How does a binder cover greasy side chains, satisfy a charged arginine and grip a loop that offers little but backbone, all at once? That is the problem posed by this site on interleukin-36 receptor antagonist protein, and the binder facing it is a 120-residue nanobody.

Target sequence: MVLSGALCFRMKDSALKVLYLHNNQLLAGGLHAGKVIKGEEISVVPNRWLDASLSPVILGVQGGSQCLSCGVGQEPTLTLEPVNIMELYLGAKESKSFTFYRRDMGLTSSFESAAYPGWFLCTVPEADQPVRLTQLPENGGWNAPITDFYFQQCD

Starting nanobody: EVQLVESGGGLVQPGGSLTLSCAASGSISGFHSVAWYRQAPGKKRELVAEIFRDGGTYYMDSVKGRFTISRDNAKNSVYLQMNSLRAEDTAVYYCAAISVGRGGIWKFHWGQGTLVTVSS

In silico complex, binder last:
């Protein structure tokens, strides 16, 4: 279930949409009958192969049994890959496709793909849509994706 | 800031044993984990063994059954017992204490390293 070496975090975007798992997709938002949706407990480990000053992290769901990954292609896409997060933590390779650089943005954090510089975790303004990747920013529309997240350790 | 000092390295013949010690200047009971890493000439540093706050341990495959990590919180020390040493275990061994600050910022506190040479 939860691995002893991974830490637990909960995430909300800067519009306070809670990240949760539904049908094997990580979604943002949602009120249900006036109750706050229980957020997914995100498993977190550092990527110990990359420059620690850049805060490289690997993010997992379902107790770390699936990890967020930036898929290959012309444009990267966010996927949940069935890889044990502790195998990535203990492994002898950089695992850049599973890695995000967490940057402090004050009260929030942003998460830039290590494999695809310039691409960030994001949500869209509409609730209950998938977390995805976006390329910042030339001058996107005014309903631009949200790339700032509250990232708070579970107690 | 905690400081870590490794000791116990040296020259040993294949099949021999060594015990490495990592002495901390302060309490280690609050760290997320303490780990031993090694770096052989021309190779990248690699994780050898790790002991977590809850007592869980992990070992790299090539050392399982030969190496044992342990901790003594009263002495603020972590140990690596190395048995059945092989030439490929030759490396500088580093102790690292790993803490997690507020907001999920991982911090590593490294020792200076101790050399282990396995040679006939």
């Amino acid at each position: 279930m939860v691995l002893s070496g991974a830490l637990c975090f909960r995430m909300k975007d800067s519009a306070l949409k809670v990240l949760y798992l539904h049908n094997n997709q990580l979604l943002a938002g949602g009120l249900h009958a006036g109750k706050v949706i229980k957020g997914e407990e995100i498993s977190v480990v550092p990527n110990r192969w990359l420059d620690a000053s850049l805060s490289p992290v690997i993010l997992g769901v379902q107790g770390g049994s699936q990890c967020l990954s930036c898929g290959v292609g012309q444009e990267p896409t966010l996927t949940l890959e069935p890889v044990n997060i502790m195998e990535l933590y203990l492994g002898a390779k950089e695992s850049k496709s599973f890695t995000f650089y967490r940057r402090d943005m004050g009260l929030t954090s942003s998460f830039e793909s290590a494999a695809y510089p310039g691409w960030f975790l994001c949500t869209v303004p509409e609730a209950d849509q998938p977390v995805r990747l976006t390329q910042l920013p030339e001058n996107g529309g005014w309903n631009a994706p949200i790339t700032d997240f509250y990232f708070q350790q579970c107690d | 800031e905690v400081q870590l000092v490794e000791s116990g390295g040296g020259l040993v013949q294949p099949g021999g044993s060594l015990t490495l010690s990592c002495a901390a200047s302060g309490s280690i009971s609050g760290f997320h984990s303490v780990a031993w890493y090694r770096q052989a000439p021309g190779k990248k540093r690699e994780l050898v063994a790790e002991i977590f706050r809850d007592g869980g341990t992990y070992y790299m495959d090539s050392v399982k059954g030969r190496f044992t990590i342990s901790r003594d919180n009263a002495k603020n020390s972590v140990y690596l017992q190395m048995n059945s040493l092989r030439a490929e275990d030759t490396a500088v061994y580093y102790c690292a204490a790993i803490s997690v600050g507020r907001g999920g910022i991982w911090k590593f506190h490294w020792g200076q390293g101790t050399l282990v040479t396995v040679s006939s």

All structures here are predictions, and every effect on binding is computed from them rather than measured. Each trial makes one or two replacements in the parent, meaning the best design so far. Residues are numbered sequentially along each chain, not by an antibody scheme.

Trial 1 pairs Y58R in the binder's CDR2 loop with F108H in CDR3, for a large predicted loss. In the parent, Y58 rests against target L90 and F108 against target R48. The variant has no reliably modelled pose. Arginine is plausibly a poor partner for leucine, and histidine offers less nonpolar surface than phenylalanine, but the two effects cannot be separated.

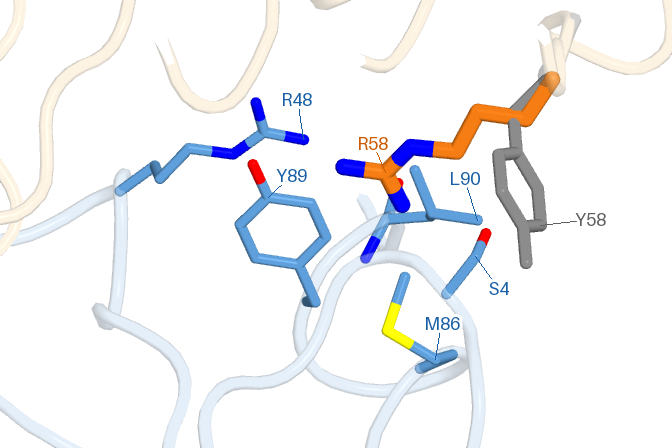
Y58R overlaid on the parent's pose near target R48, Y89 and L90, with the old side chain gray, the new one orange and target residues blue. The close-ups each come from a single predicted structure, whose polar contacts are dashed; the text follows the consensus of the predictions, so the two can differ.

Trial 2 makes G103P and I105V in CDR3 and is expected to enhance affinity. Proline settles against target F9, which glycine only grazes, while position 105 stays at the fringe of target R102. Added packing or a stiffer loop might help, though neither replacement can be credited alone. This variant becomes the parent.

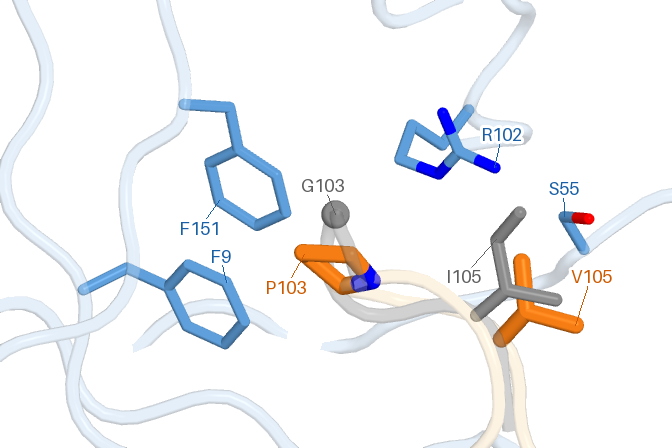
G103P and I105V beside target F9, S55, R102 and F151.

In trial 3, F52L and W106V bring a large predicted loss. The parent's F52, in CDR2, covers target G5, M86 and Y89, while W106, in CDR3, lies on target L7, V44, V45 and P46. With both rings gone, the binder cannot be placed with confidence. Smaller branched side chains may be unable to span these patches.

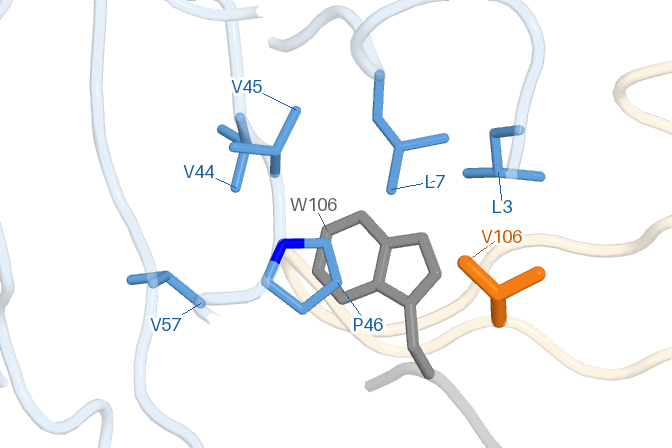
W106V among target L7, V44, V45, P46 and V57.

Trial 4, F52R alone, is expected to reduce affinity sharply. Again no dependable pose emerges. A flexible, charged side chain is probably a poor substitute for a ring lying against target G5, M86 and Y89, where burial would cost it favorable contact with water.

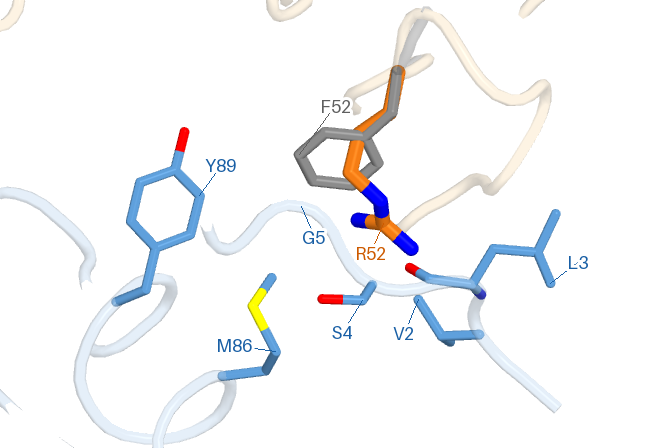
F52R overlaid on the parent's pose near target S4, G5, M86 and Y89.

Trial 5 combines G56M in CDR2 with F108Y, and the result is a predicted loss. Methionine only brushes target S4. Tyrosine sits loosely by target R48, where phenylalanine packs, and binder E50 loses its packing against target Y89. The added hydroxyl may disturb the fit around the arginine, although the methionine could also be responsible.

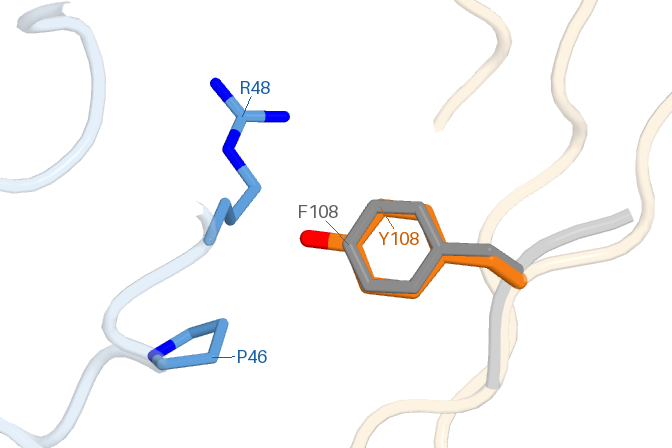
F108Y next to target P46 and R48.

Trial 6 puts I98K and P103I into CDR3, giving a large predicted loss. The parent's I98 lies at the edge of target R48 and Y89, and P103 touches target F9, but the variant finds no convincing pose. Lysine might be repelled by the nearby arginine, and isoleucine might reshape the loop.

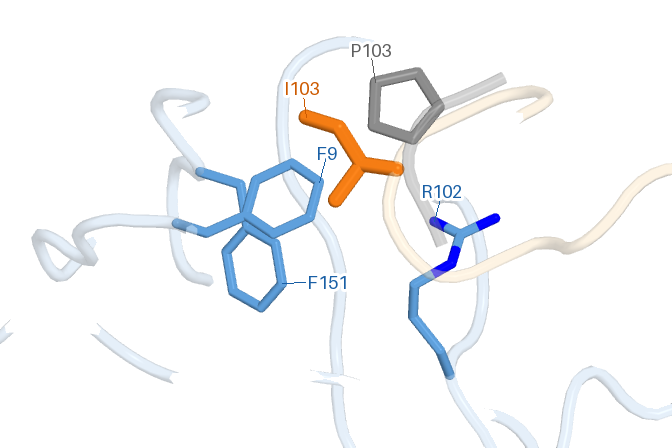
P103I with target F9, R102 and F151.

Trial 7, T57K in CDR2, yields a predicted gain and is carried forward. Neither threonine nor lysine keeps a consistent contact with the target, so direct contacts do not explain it. Elsewhere, the backbone of binder G104 gains a hydrogen bond to target R102, which suggests an indirect effect.

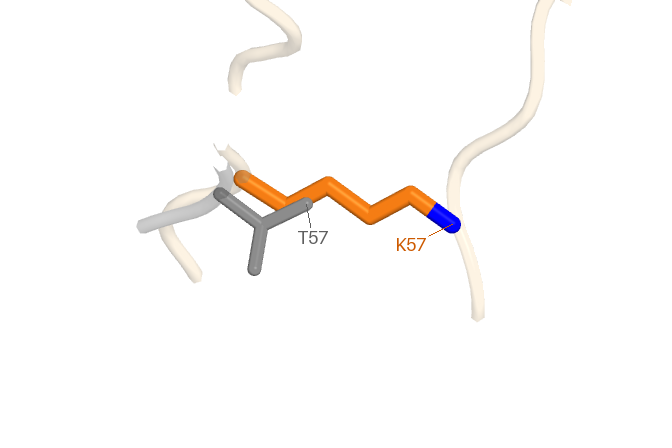
T57K, with no target residue close enough to be drawn.

With F52L and G104Y, trial 8 is expected to reduce affinity greatly. In the parent, F52 meets target S4, G5 and Y89, and G104 bonds through its backbone to target R102. The variant's placement is uncertain. Both trials containing F52L fare badly, which casts suspicion on it, but tyrosine could also crowd a turn that suits glycine.

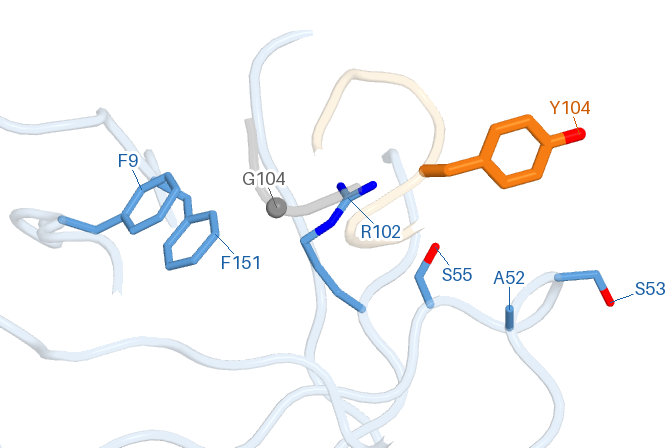
G104Y overlaid on the parent's pose near target F9, S55, R102 and F151.

Trial 9 exchanges rings through F52W and W106F, for a predicted gain. Tryptophan at 52 gives up target S4 but keeps G5 and Y89 and extends to M86 and L90, all but the glycine lying in helix. Phenylalanine at 106 retains the same target partners as tryptophan: L7, V44, V45, P46 and V57. Binder L47 also comes to rest against target R48. The larger ring seems better used at 52, with the smaller one sufficient at 106. Both replacements enter the parent.

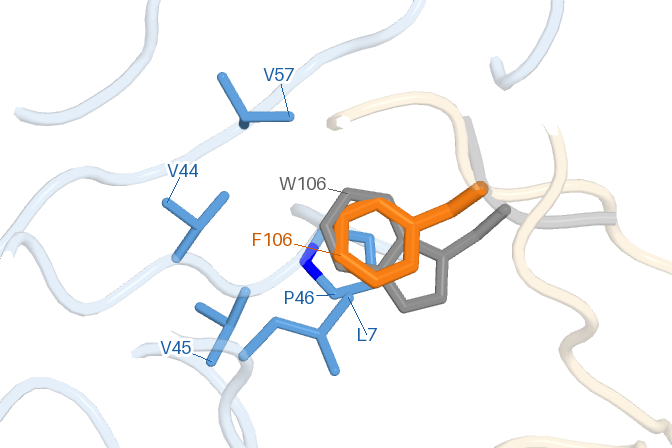
W106F against target L7, V44, V45, P46 and V57.

Trial 10, V105I, leaves predicted affinity essentially unchanged. Isoleucine packs against target R102, which valine scarcely reaches, but an extra methylene against a flexible side chain apparently adds little. The parent keeps valine.

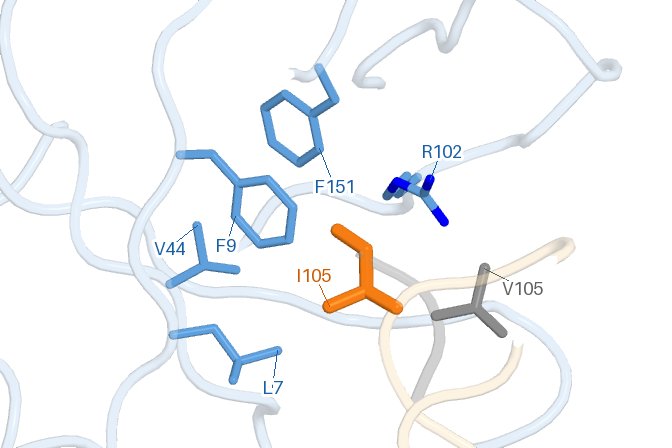
V105I near target L7, F9, V44, R102 and F151.

Trial 11 introduces E50N and Y58W in CDR2, and a predicted loss follows. E50 forms a salt bridge with target R48 and both hydrogen-bonds to and packs against target Y89. Asparagine manages only a hydrogen bond to that arginine, although binder W52 picks up one to the tyrosine. Position 58 still contacts target L90, so the missing charge pair is the likelier cause, though it is not tested alone here.

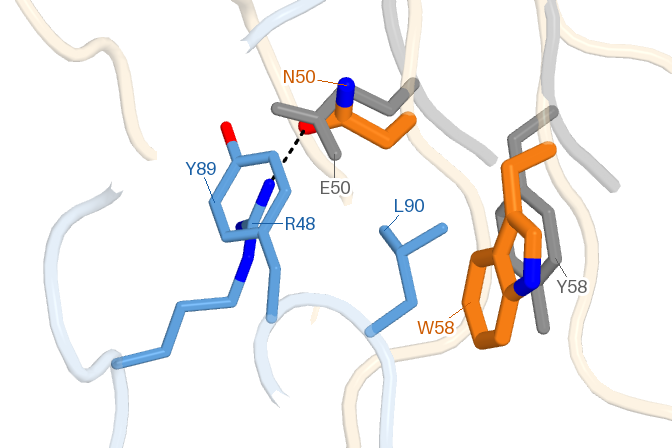
E50N and Y58W facing target R48, Y89 and L90.

In trial 12, G56L is expected to reduce affinity. Glycine and leucine both merely skim target S4, leaving the contacts uninformative. Since the variant with methionine here also loses ground, CDR2 may need a backbone shape that glycine adopts most easily.

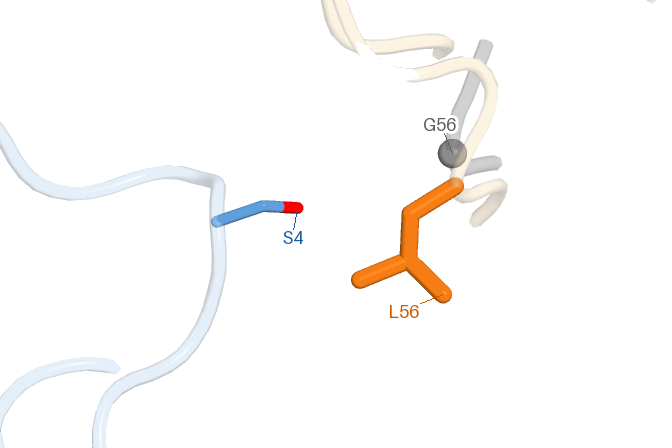
G56L beside target S4.

Trial 13 couples Y58V with F108D and comes out as a predicted loss. Valine hardly reaches target L90. Aspartate forms a salt bridge with target R48 and still touches A52, but gives up the ring's packing on target P46 and R48.

The neighbors rearrange too. Binder Y37 trades its hydrogen bond to target R48 for packing, binder L47 leaves that arginine, and binder W52 leaves target Y89, while binder R45 and I98 gain contacts. A new salt bridge apparently does not repay everything that the two replacements disturb.

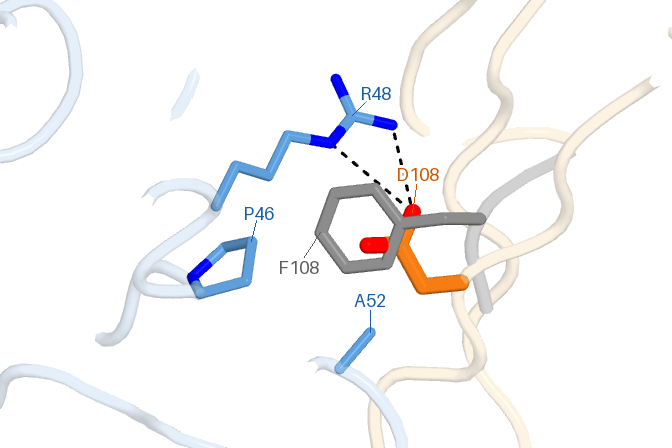
F108D with target P46, R48 and A52.

Trial 14, P103G, produces a predicted gain and becomes the parent. Proline's packing on target F9 gives way to a backbone hydrogen bond with target R102. The gain comes even though binder H32 loses contact with target L7 and the binder's own R102 loses a salt bridge to target D104. Glycine may free the loop to make the new bond. This reverses half of trial 2, a reminder that a favorable pair does not establish the worth of each member in every background.

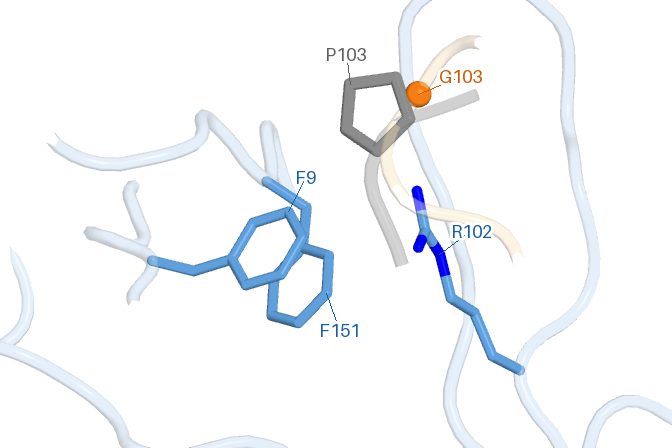
P103G near target F9, R102 and F151.

Trial 15 tests W52Y, which is expected to reduce affinity. Tyrosine contacts target S4, G5 and Y89, much as phenylalanine does, but lacks tryptophan's hold on target M86 and L90. A single ring appears too small to cover loop and helix equally well.

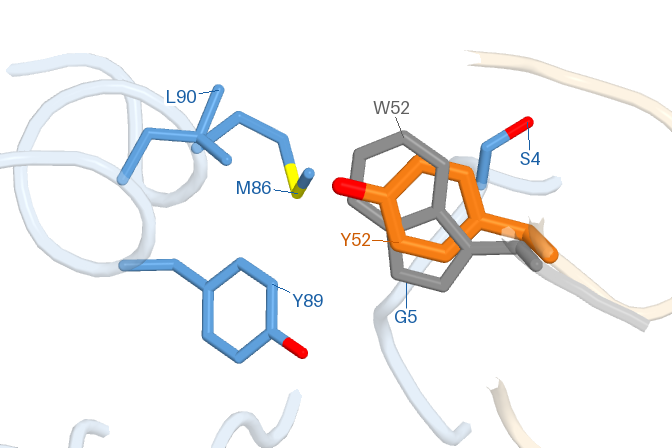
W52Y among target S4, G5, M86, Y89 and L90.

For Y58G with V105W, trial 16 returns a large predicted loss. Tryptophan reaches much farther than valine, meeting target F9, V57, R102, F111 and F151. However, glycine abandons target L90, binder Y37 loses target W49, and binder G103 loses its hydrogen bond to target R102. The missing tyrosine, a loop displaced by tryptophan, or both could outweigh the new packing.

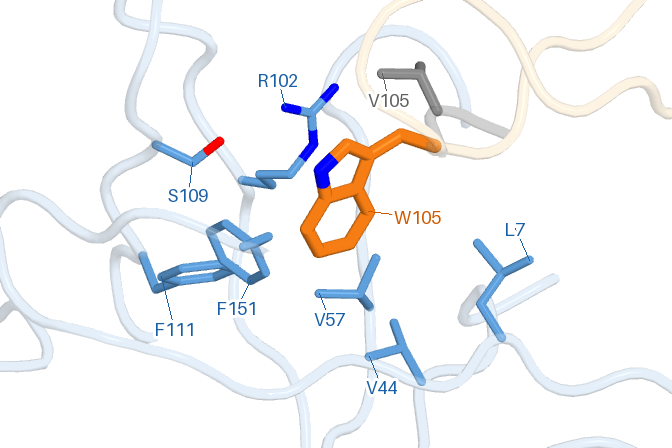
V105W with target V57, R102, F111 and F151.

Trial 17, W52I, is expected to reduce affinity severely. Isoleucine makes only glancing contact with the target's G5, M86 and Y89, which tryptophan covers, and binder Y37 loses its hydrogen bond to target R48. Being hydrophobic is evidently not enough: the variants at 52 point to a need for a broad, flat ring.

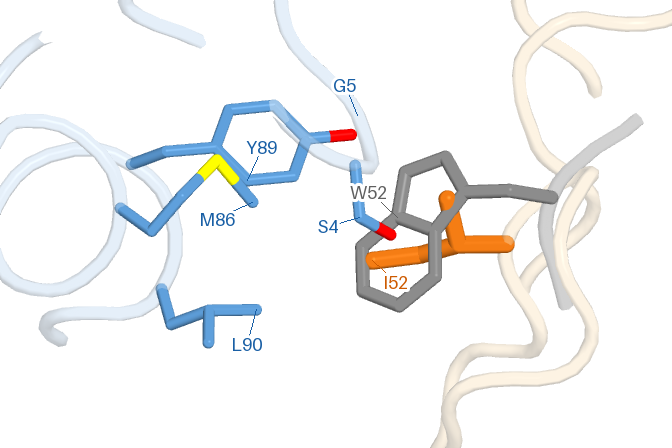
W52I beside target S4, G5, M86, Y89 and L90.

In trial 18, E50I causes a large predicted loss. Isoleucine can make neither the salt bridge to target R48 nor the hydrogen bond to target Y89. Binder W52 gains a bond to that tyrosine, but binder F108 slips off target R48 and binder Y37 off target W49. Glutamate may therefore also hold the arginine in position for the surrounding rings.

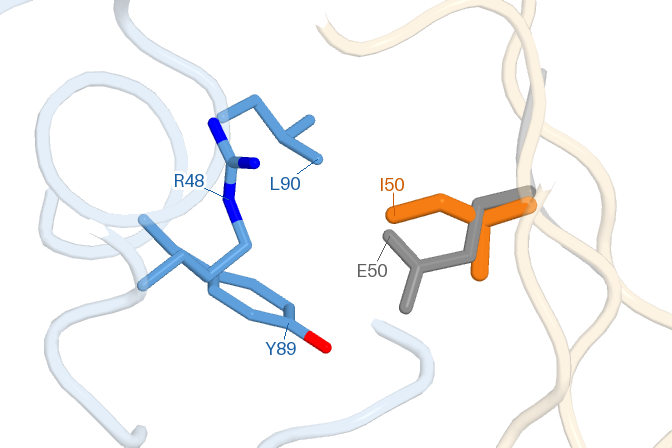
E50I facing target R48, Y89 and L90.

The best design overall is the variant from trial 14, a large predicted gain over the start with a confidently modelled interface. It carries F52W, T57K, I105V and W106F, with position 103 back at glycine.

Final nanobody: EVQLVESGGGLVQPGGSLTLSCAASGSISGFHSVAWYRQAPGKKRELVAEIWRDGGKYYMDSVKGRFTISRDNAKNSVYLQMNSLRAEDTAVYYCAAISVGRGGVFKFHWGQGTLVTVSS

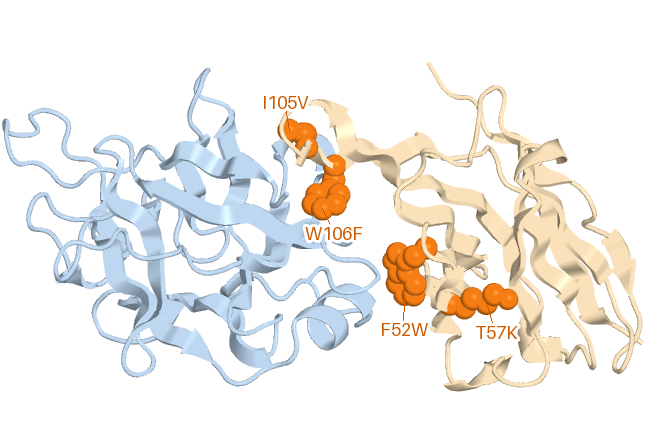
The whole final complex, with the target pale blue, the binder pale orange and side chains that differ from the start as orange spheres.

The predictions favor a binder that combines aromatic surfaces with one well-placed negative charge. Glutamate at 50 pairs with target R48 and bonds to target Y89, while binder Y37, L47 and F108 surround the arginine. At 52, tryptophan does best, bridging target G5 and the helical patch of M86, Y89 and L90. Phenylalanine at 106 suffices for the nonpolar patch around target L7 and V45.

Tyrosine at 58 and phenylalanine at 108 look worth keeping, although both are changed only in paired trials. Glycine is favored at 56 and at 103, where the backbone bonds to target R102. Lysine at 57 helps for no clear reason, and 105 accepts valine or isoleucine. Binder H32 and D54 hold the target's loop at G5 and S4, but are untested.

The predictions argue against aliphatic or charged side chains at 52, losing the acid at 50 and adding bulk at 56. They also discourage buying a new contact at the cost of the aromatic packing already in place.